# Shaping a minibinder against an Acidobacteriota ferredoxin

A tryptophan, the largest of the amino acids, sits between a proline and a histidine in a loop of this ferredoxin from Acidobacteriota. That loop and the neighbouring strands form the site for a helical, 64-residue minibinder. All structures and binding outcomes here come from computer models of the complex, not from measurement.

Target sequence: MPGAFRFAGVMALVRVAAAADLGADSVLEVLVGDTPYAICNVGGKITALYGICPHRGGPLGQGAIAGQNVLCPWHAWEWNCATGVNDMDPSKKVAVCDLKIEGGEILLSLPD

Starting binder: NPPEDDDPELRAEELERQLKRLQRILRRVIERGKAKGGGKRSLEVLMKIYDRIKKKYERLKRSQ

Predicted complex (target, then binder):
């Protein structure tokens, strides 16, 4: 049924990068439309966060990995790559985006 | 804006805290890289961040 596959009100998978292009302990900025995401690789575990730092809008995907966290390049605020939670203030979060790895490709699960 | 952006003394304290955190992170990344031979891109990015914040801190201190 074609209408049932249009995913109205459901998630869609968007290919954003090859997993091989994201080395261990690295972060990569990807864009879906004009929306940035930070794709993190922490010890081989790949996660995705919304790419705009809640502090002042810095580009998280252009930062660096520090332990379990991505570090924003503007003011060095750190956000856990798996949970999005700030390292100093647990009431502050950046949104976590679900993803899948299929055939070596990173696919973000985003609202359709 | 966070309060530290509007208070020179508060901003200097925040920048100093950020530099101390970055120094600790840089030490860990350097030690891990020596042991495993990886982490060059993260080190390059962290050093750029450190240099920028350090320059901002030094400019703030000179204006006092």
């Amino acid at each position: 049924m074609p209408g049932a596959f249009r995913f109205a009100g459901v998630m869609a998978l968007v290919r954003v990068a090859a997993a091989a292009d994201l080395g261990a302990d690295s972060v990569l900025e990807v864009l879906v439309g004009d929306t940035p995401y930070a794709i993190c690789n922490v010890g081989g575990k790949i996660t995705a966060l919304y790419g705009i730092c809640p502090h002042r809008g810095g580009p998280l995907g252009q930062g660096a990995i520090a332990g379990q966290n991505v570090l924003c390049p503007w003011h060095a605020w750190e956000w856990n790559c798996a949970t999005g939670v700030n390292d100093m203030d647990p009431s502050k979060k950046v949104a976590v985006c679900d993803l899948k790895i299929e055939g070596g490709e990173i696919l973000l699960s985003l609202p359709d | 804006n966070p309060p530290e952006d509007d208070d020179p003394e508060l901003r200097a304290e925040e920048l100093e805290r950020q530099l101390k955190r970055l120094q600790r992170i840089l030490r860990r990344v350097i030690e891990r890289g020596k042991a495993k031979g990886g982490g060059k891109r993260s080190l390059e990015v962290l050093m750029k961040i450190y240099d920028r914040i350090k320059k901002k801190y030094e400019r703030l201190k000179r204006s006092q």

Mutations are always in the binder. Each variant is made from, and compared with, the current lead, initially the starting design.

## The central patch and its borders

Does phenylalanine in place of both Leu22 and Leu46 make the binder stickier? No, it is predicted to be less sticky. In the lead, Leu22 (helix 2) rests against the target's Leu71 and Ala76, and Leu46 (helix 3) against its Ala64 and Leu71. The variant finds no reliable binding position, perhaps because the rings crowd this hydrophobic patch.

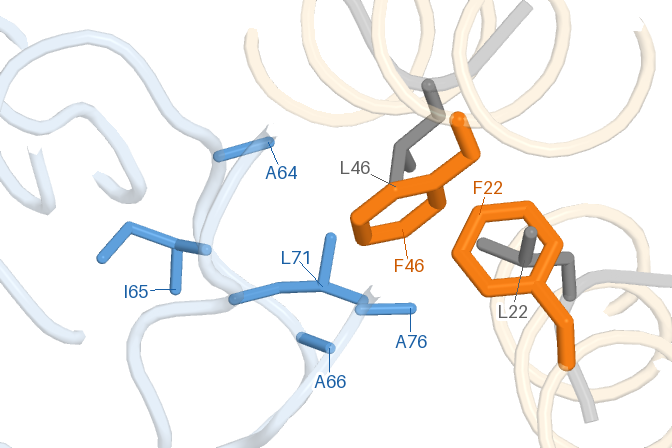
Phenylalanines replace Leu22 and Leu46 near the target's Ala64, Leu71 and Ala76, with old side chains gray, new ones orange and target residues blue. Dashes in these pictures mark polar contacts in a single prediction; a bond that most other predictions lack is treated as absent in the text.

Is binding enhanced by valine in place of Asp6? No, predicted binding is essentially unaltered. Neither side chain at this helix 1 position keeps contact with the target, so the lead stays.

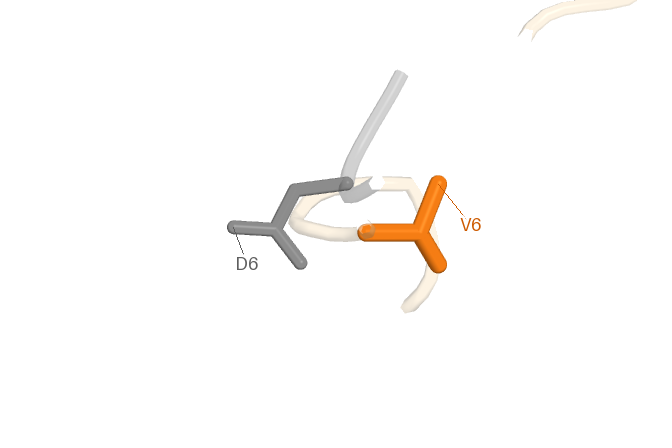
Valine replaces Asp6, with the old binder overlaid on the new pose and no target residue close enough to draw.

Which way does binding move with methionine in place of Asp5 and valine in place of Arg52? Downward, the model predicts. Asp5 has no lasting contact, but Arg52 in helix 3 lies against the target's Trp74 and hydrogen-bonds to the backbone of Pro73 and Trp74. Valine's side chain cannot form such bonds, which may be why the placement becomes uncertain.

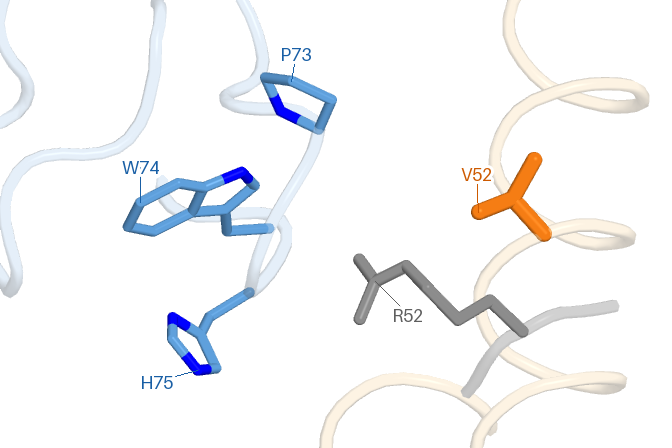
Valine replaces Arg52 near the target's Pro73, Trp74 and His75.

Do tryptophan in place of Gln18, threonine in place of Leu22 and glutamine in place of Leu46 make the binder stickier? No, the prediction is less sticky. Gln18 in helix 2 normally meets the target's His75, while the leucines cover its Leu71. No convincing complex forms. Polar groups probably suit that greasy surface poorly, though the bulky tryptophan could also contribute.

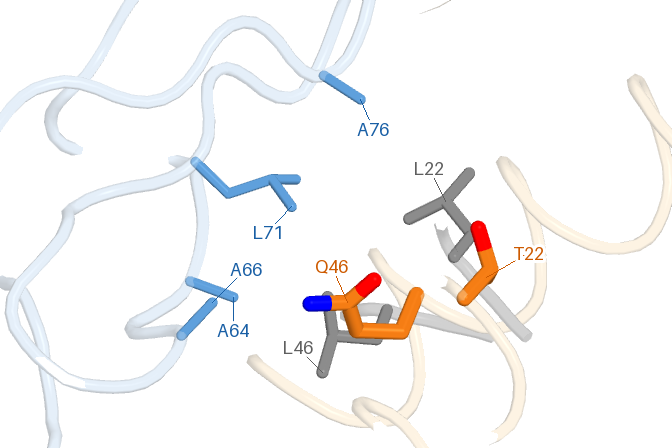
Threonine replaces Leu22 and glutamine replaces Leu46 near the target's Ala64, Leu71 and Ala76.

Is binding enhanced by glutamine in place of Glu4 and leucine in place of Val45? No, computed binding hardly changes. Position 4 stays clear of the target. Val45 in helix 3 fits against the target's Gly63 and Ala64, whereas the longer leucine only grazes them.

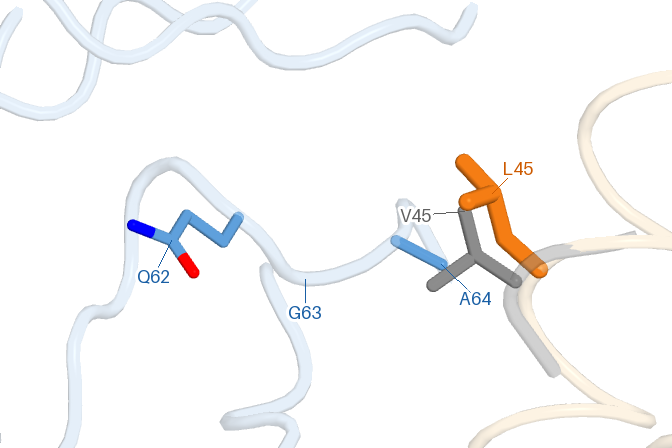
Leucine replaces Val45 near the target's Gln62, Gly63 and Ala64.

Where does binding go with lysine in place of Ser42? Downward, in the prediction. Ser42 in helix 3 hydrogen-bonds to the backbone of the target's Asp25, and this mutation alone leaves the binder without a dependable pose. A short hydroxyl-bearing side chain seems to fit where a long, charged one does not.

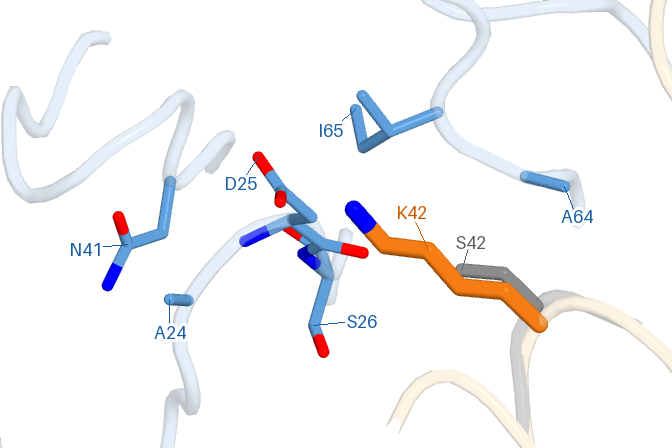
Lysine replaces Ser42 near the target's Asp25, Ala64 and Ile65, with the variant overlaid on the earlier pose.

## Around the tryptophan loop

Is the binder stickier with asparagine in place of Pro2, methionine in place of Leu46 and tyrosine in place of Arg52? No, it is expected to be less sticky. Pro2, near the chain's start, has no steady partner, but the other mutations alter residues facing the target's Leu71 and Trp74. The model cannot place this variant with confidence, and the mutations' effects cannot be separated.

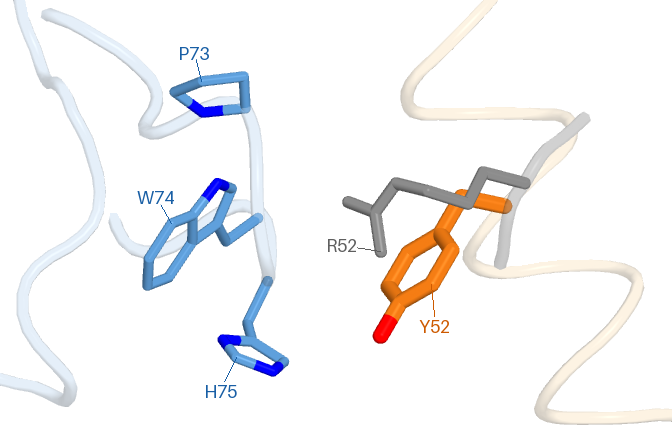
Tyrosine replaces Arg52 near the target's Pro73, Trp74 and His75.

Is binding enhanced by valine in place of Asp6, isoleucine in place of Gln18 and arginine in place of Gly38? Yes, predicted binding is enhanced, and this variant becomes the lead. Val6 brushes the target's Trp74, Ile18 keeps the contact with its His75, and Arg38, in a binder loop, gains a salt bridge to its Asp25.

The binder also shifts. Leu10 reaches the target's His75, Ile49 takes over from Val45 at its Gly63, and Arg52 loses the hydrogen bond to its Trp74. Since Val6 alone made little difference, Ile18, Arg38 or the combination probably matters.

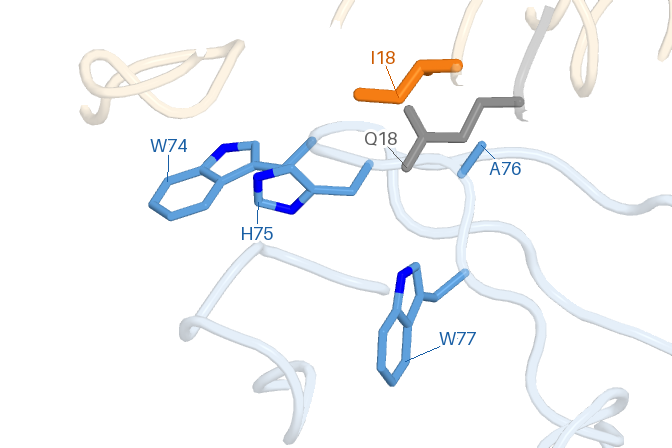
Isoleucine replaces Gln18 near the target's Trp74, His75 and Ala76.

Which direction does binding take with leucine in place of Asp7 and serine in place of Arg52? Sharply upward in the model, giving a new lead. Asp7 in helix 1 had formed a salt bridge with the target's Arg56 and a hydrogen bond with its His75, while Arg52 only skimmed its Pro73. Neither replacement holds a contact.

Instead, the binder's Glu14 hydrogen-bonds to the target's His75, and Arg21 to that residue's backbone, while Leu10 loses its packing and Ser42 its backbone bond. These exchanges do not readily explain so large a gain.

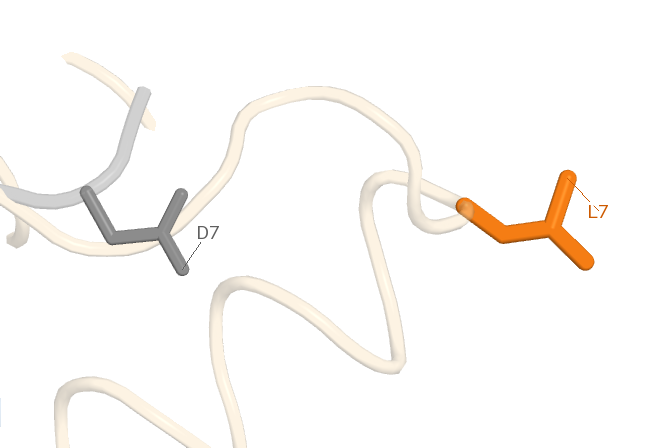
Leucine replaces Asp7, with the old binder overlaid on the new pose and no target residue close enough to draw.

## The strands and the acidic edge

Does lysine in place of Arg32 make the binder stickier? No, it is modelled as about equally sticky. The positive charge is preserved, and neither residue at this helix 2 position steadily engages the target.

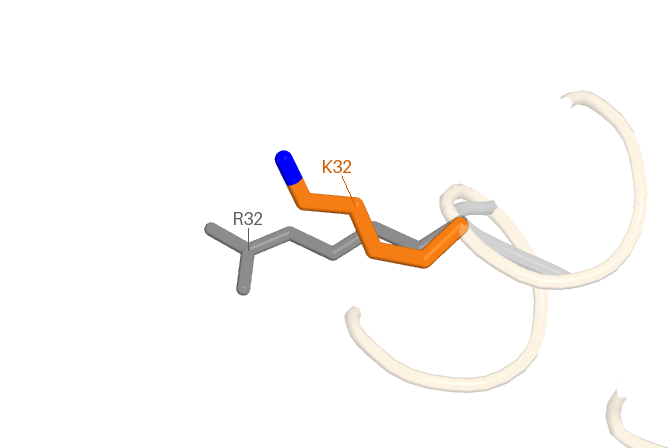
Lysine replaces Arg32, with no target residue close enough to draw.

Is binding enhanced by lysine in place of Arg41 and leucine in place of Ile53? No, predicted binding is greatly diminished. Arg41 in helix 3 lies against the target's Asp25 and hydrogen-bonds to its Ser26, whereas lysine merely brushes its Val27. Position 53 stays in faint contact with the target's Trp74.

The pose moves, and despite some new contacts elsewhere, the binder's Glu14 and Arg21 lose their hydrogen bonds to the target's His75, and Glu14 its salt bridge to Arg56. Arginine's broad, hydrogen-bonding tip may have steadied the arrangement, but Leu53 could share responsibility.

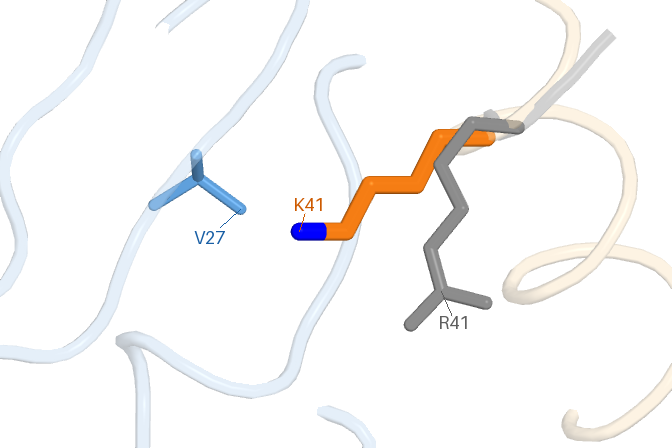
Lysine replaces Arg41 near the target's Val27, with the old binder overlaid on the new pose.

Which way does binding move with alanine in place of Ile25? Upward, by prediction, and this becomes the lead. Ile25 in helix 2 presses on the target's Leu71 and Glu78, while alanine only lightly touches these and Ala66.

Less bulk apparently lets the binder resettle. Val6 now rests on the target's Trp74, Arg28 hydrogen-bonds to its Ala66 backbone, and Arg32 pairs with its Asp25. The same Glu14 and Arg21 bonds disappear as in the previous variant, so they seem dispensable.

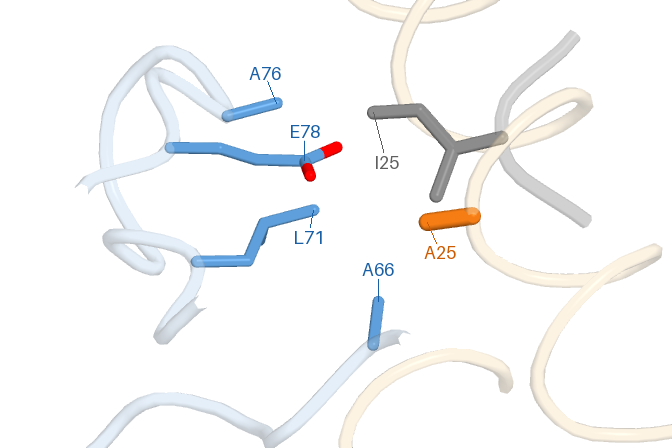
Alanine replaces Ile25 near the target's Ala66, Leu71 and Glu78.

## Helix 3 against the target

Does glycine in place of Leu46 make the binder stickier? No, it is predicted to be far less sticky. Packing against the target's Ala64 and Leu71 vanishes, and the binder's Arg21 and Arg28 lose contacts with its Ala76 and Ala66. Glycine probably leaves a hole in the interface and may also loosen the helix.

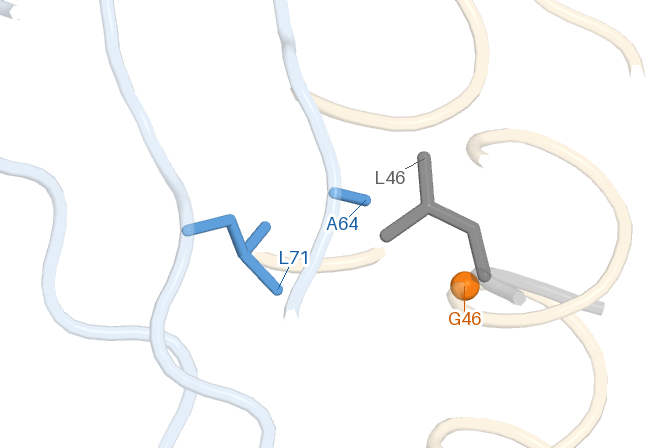
Glycine replaces Leu46 near the target's Ala64 and Leu71.

Is binding enhanced by isoleucine in place of Leu46 and arginine in place of Lys48? No, computed binding is essentially unaltered, and the lead stays. Isoleucine still covers the target's Ala64 but no longer its Leu71, and position 48 has no partner. The binder's Arg21 gains contact with the target's Trp77.

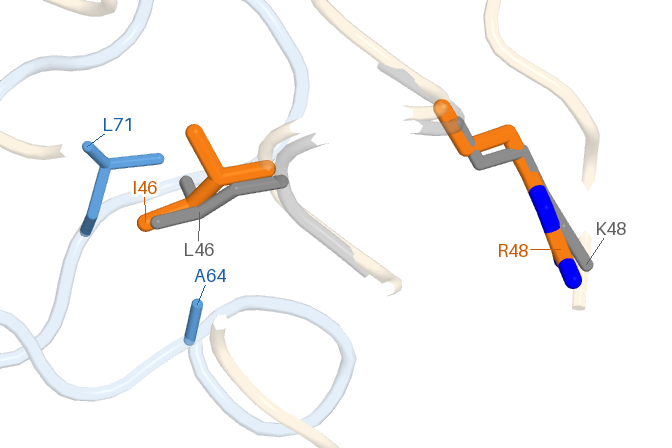
Isoleucine replaces Leu46 and arginine replaces Lys48, shown with the target's Ala64 and Leu71.

Where does binding go with valine in place of Ile49 and serine in place of Asp51? Nowhere, as the prediction stays flat. Valine meets the target's Pro73 as isoleucine does, suggesting that either branched hydrophobe serves. Position 51 stays out of contact.

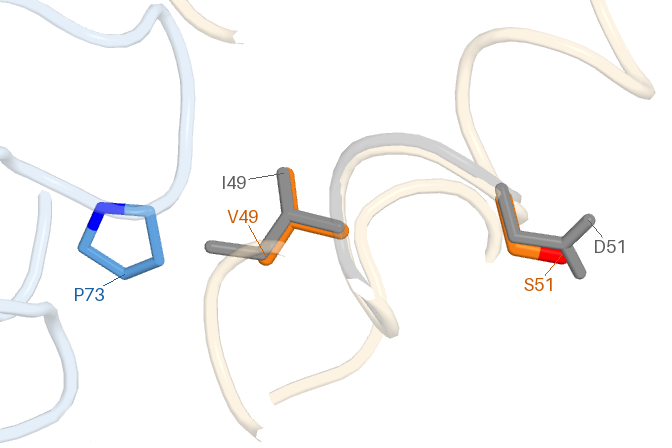
Valine replaces Ile49 and serine replaces Asp51, shown with the target's Pro73.

Do arginine in place of Pro8 and isoleucine in place of Leu46 make the binder stickier? Yes, it is predicted to be stickier, and it takes the lead. Ile46 again keeps only the target's Ala64, and Arg21 again reaches its Trp77. Position 8 in helix 1 makes no contact itself, yet nearby Val6 and Leu10 now settle against the target's His75. Since Ile46 brought no gain alongside Arg48, removing the rigid proline may help indirectly, though that mutation is never tested alone.

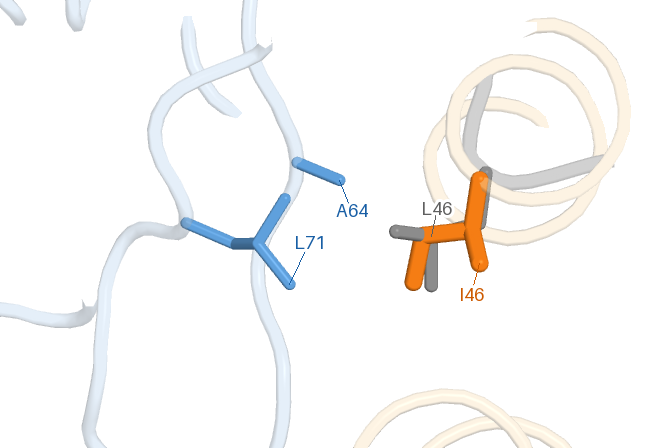
Isoleucine replaces Leu46 near the target's Ala64 and Leu71.

## Along helix 2

Is binding enhanced by lysine in place of both Arg24 and Val29? No, modelled binding is greatly diminished. Arg24's faint contact with the target's Asp87 disappears. Val29 sits against the target's Ala66, whereas lysine hydrogen-bonds to its Ile65 backbone, and the binder's Arg28 loses its bond to Ala66. The new bond seems a poor exchange for that close fit, although either mutation could contribute.

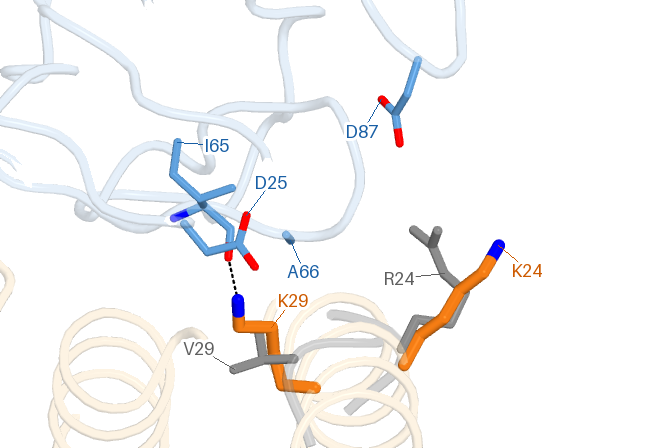
Lysines replace Arg24 and Val29 near the target's Ile65, Ala66 and Asp87.

Which direction does binding move with alanine in place of Glu14? Downward, the model predicts. Glu14 only grazes the target's Arg56, yet with alanine that contact goes, and the binder's Pro2, Pro3 and Val6 all leave the target's Trp74. The glutamate may help position the start of the chain.

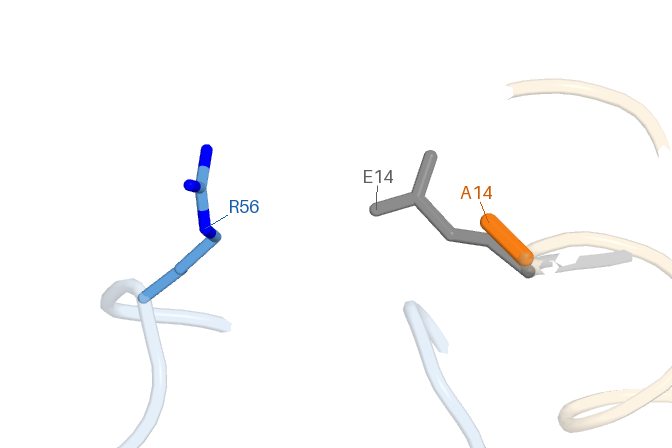
Alanine replaces Glu14 near the target's Arg56.

## What this target wants

The best design overall carries Val6, Leu7, Arg8, Ile18, Ala25, Arg38, Ile46 and Ser52. It is predicted to bind far better than the starting design, with a confidently modelled interface.

Final binder: NPPEDVLRELRAEELERILKRLQRALRRVIERGKAKGRGKRSLEVIMKIYDSIKKKYERLKRSQ

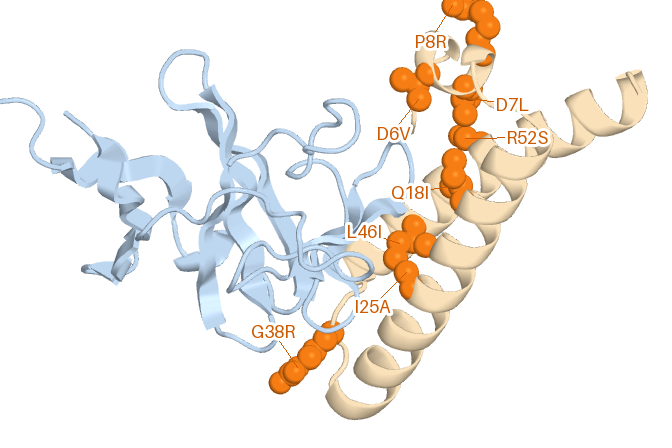
The final complex shows the target in pale blue, the binder in pale orange and side chains that differ from the start as orange spheres.

The predictions favor medium-sized aliphatic residues over the target's central patch: Leu22 on its Leu71 and Ala76, leucine or isoleucine at 46 on its Ala64, Val45 on its Gly63 and Ala64, and Val29 on its Ala66. Beside these, binder position 25 does better with alanine than isoleucine.

The target's Pro73, Trp74 and His75 attract nonpolar cover from the binder's Pro2, Pro3, Val6, Leu10, Ile18 and isoleucine or valine at 49, apparently helped by Glu14. At the edges, the favored design has Arg21 against the target's Ala76 and Trp77, Arg28 paired with its Glu78, and Arg32 and Arg38 at its Asp25. The binder's small Ser42 hydrogen-bonds to the target's backbone.

The models argue against glycine at binder position 46, lysine at 42 and alanine at 14. Less certainly, because the mutations come in groups, they disfavor aromatic or polar residues at 22 and 46, lysines at 24 and 29, and Lys41 together with Leu53.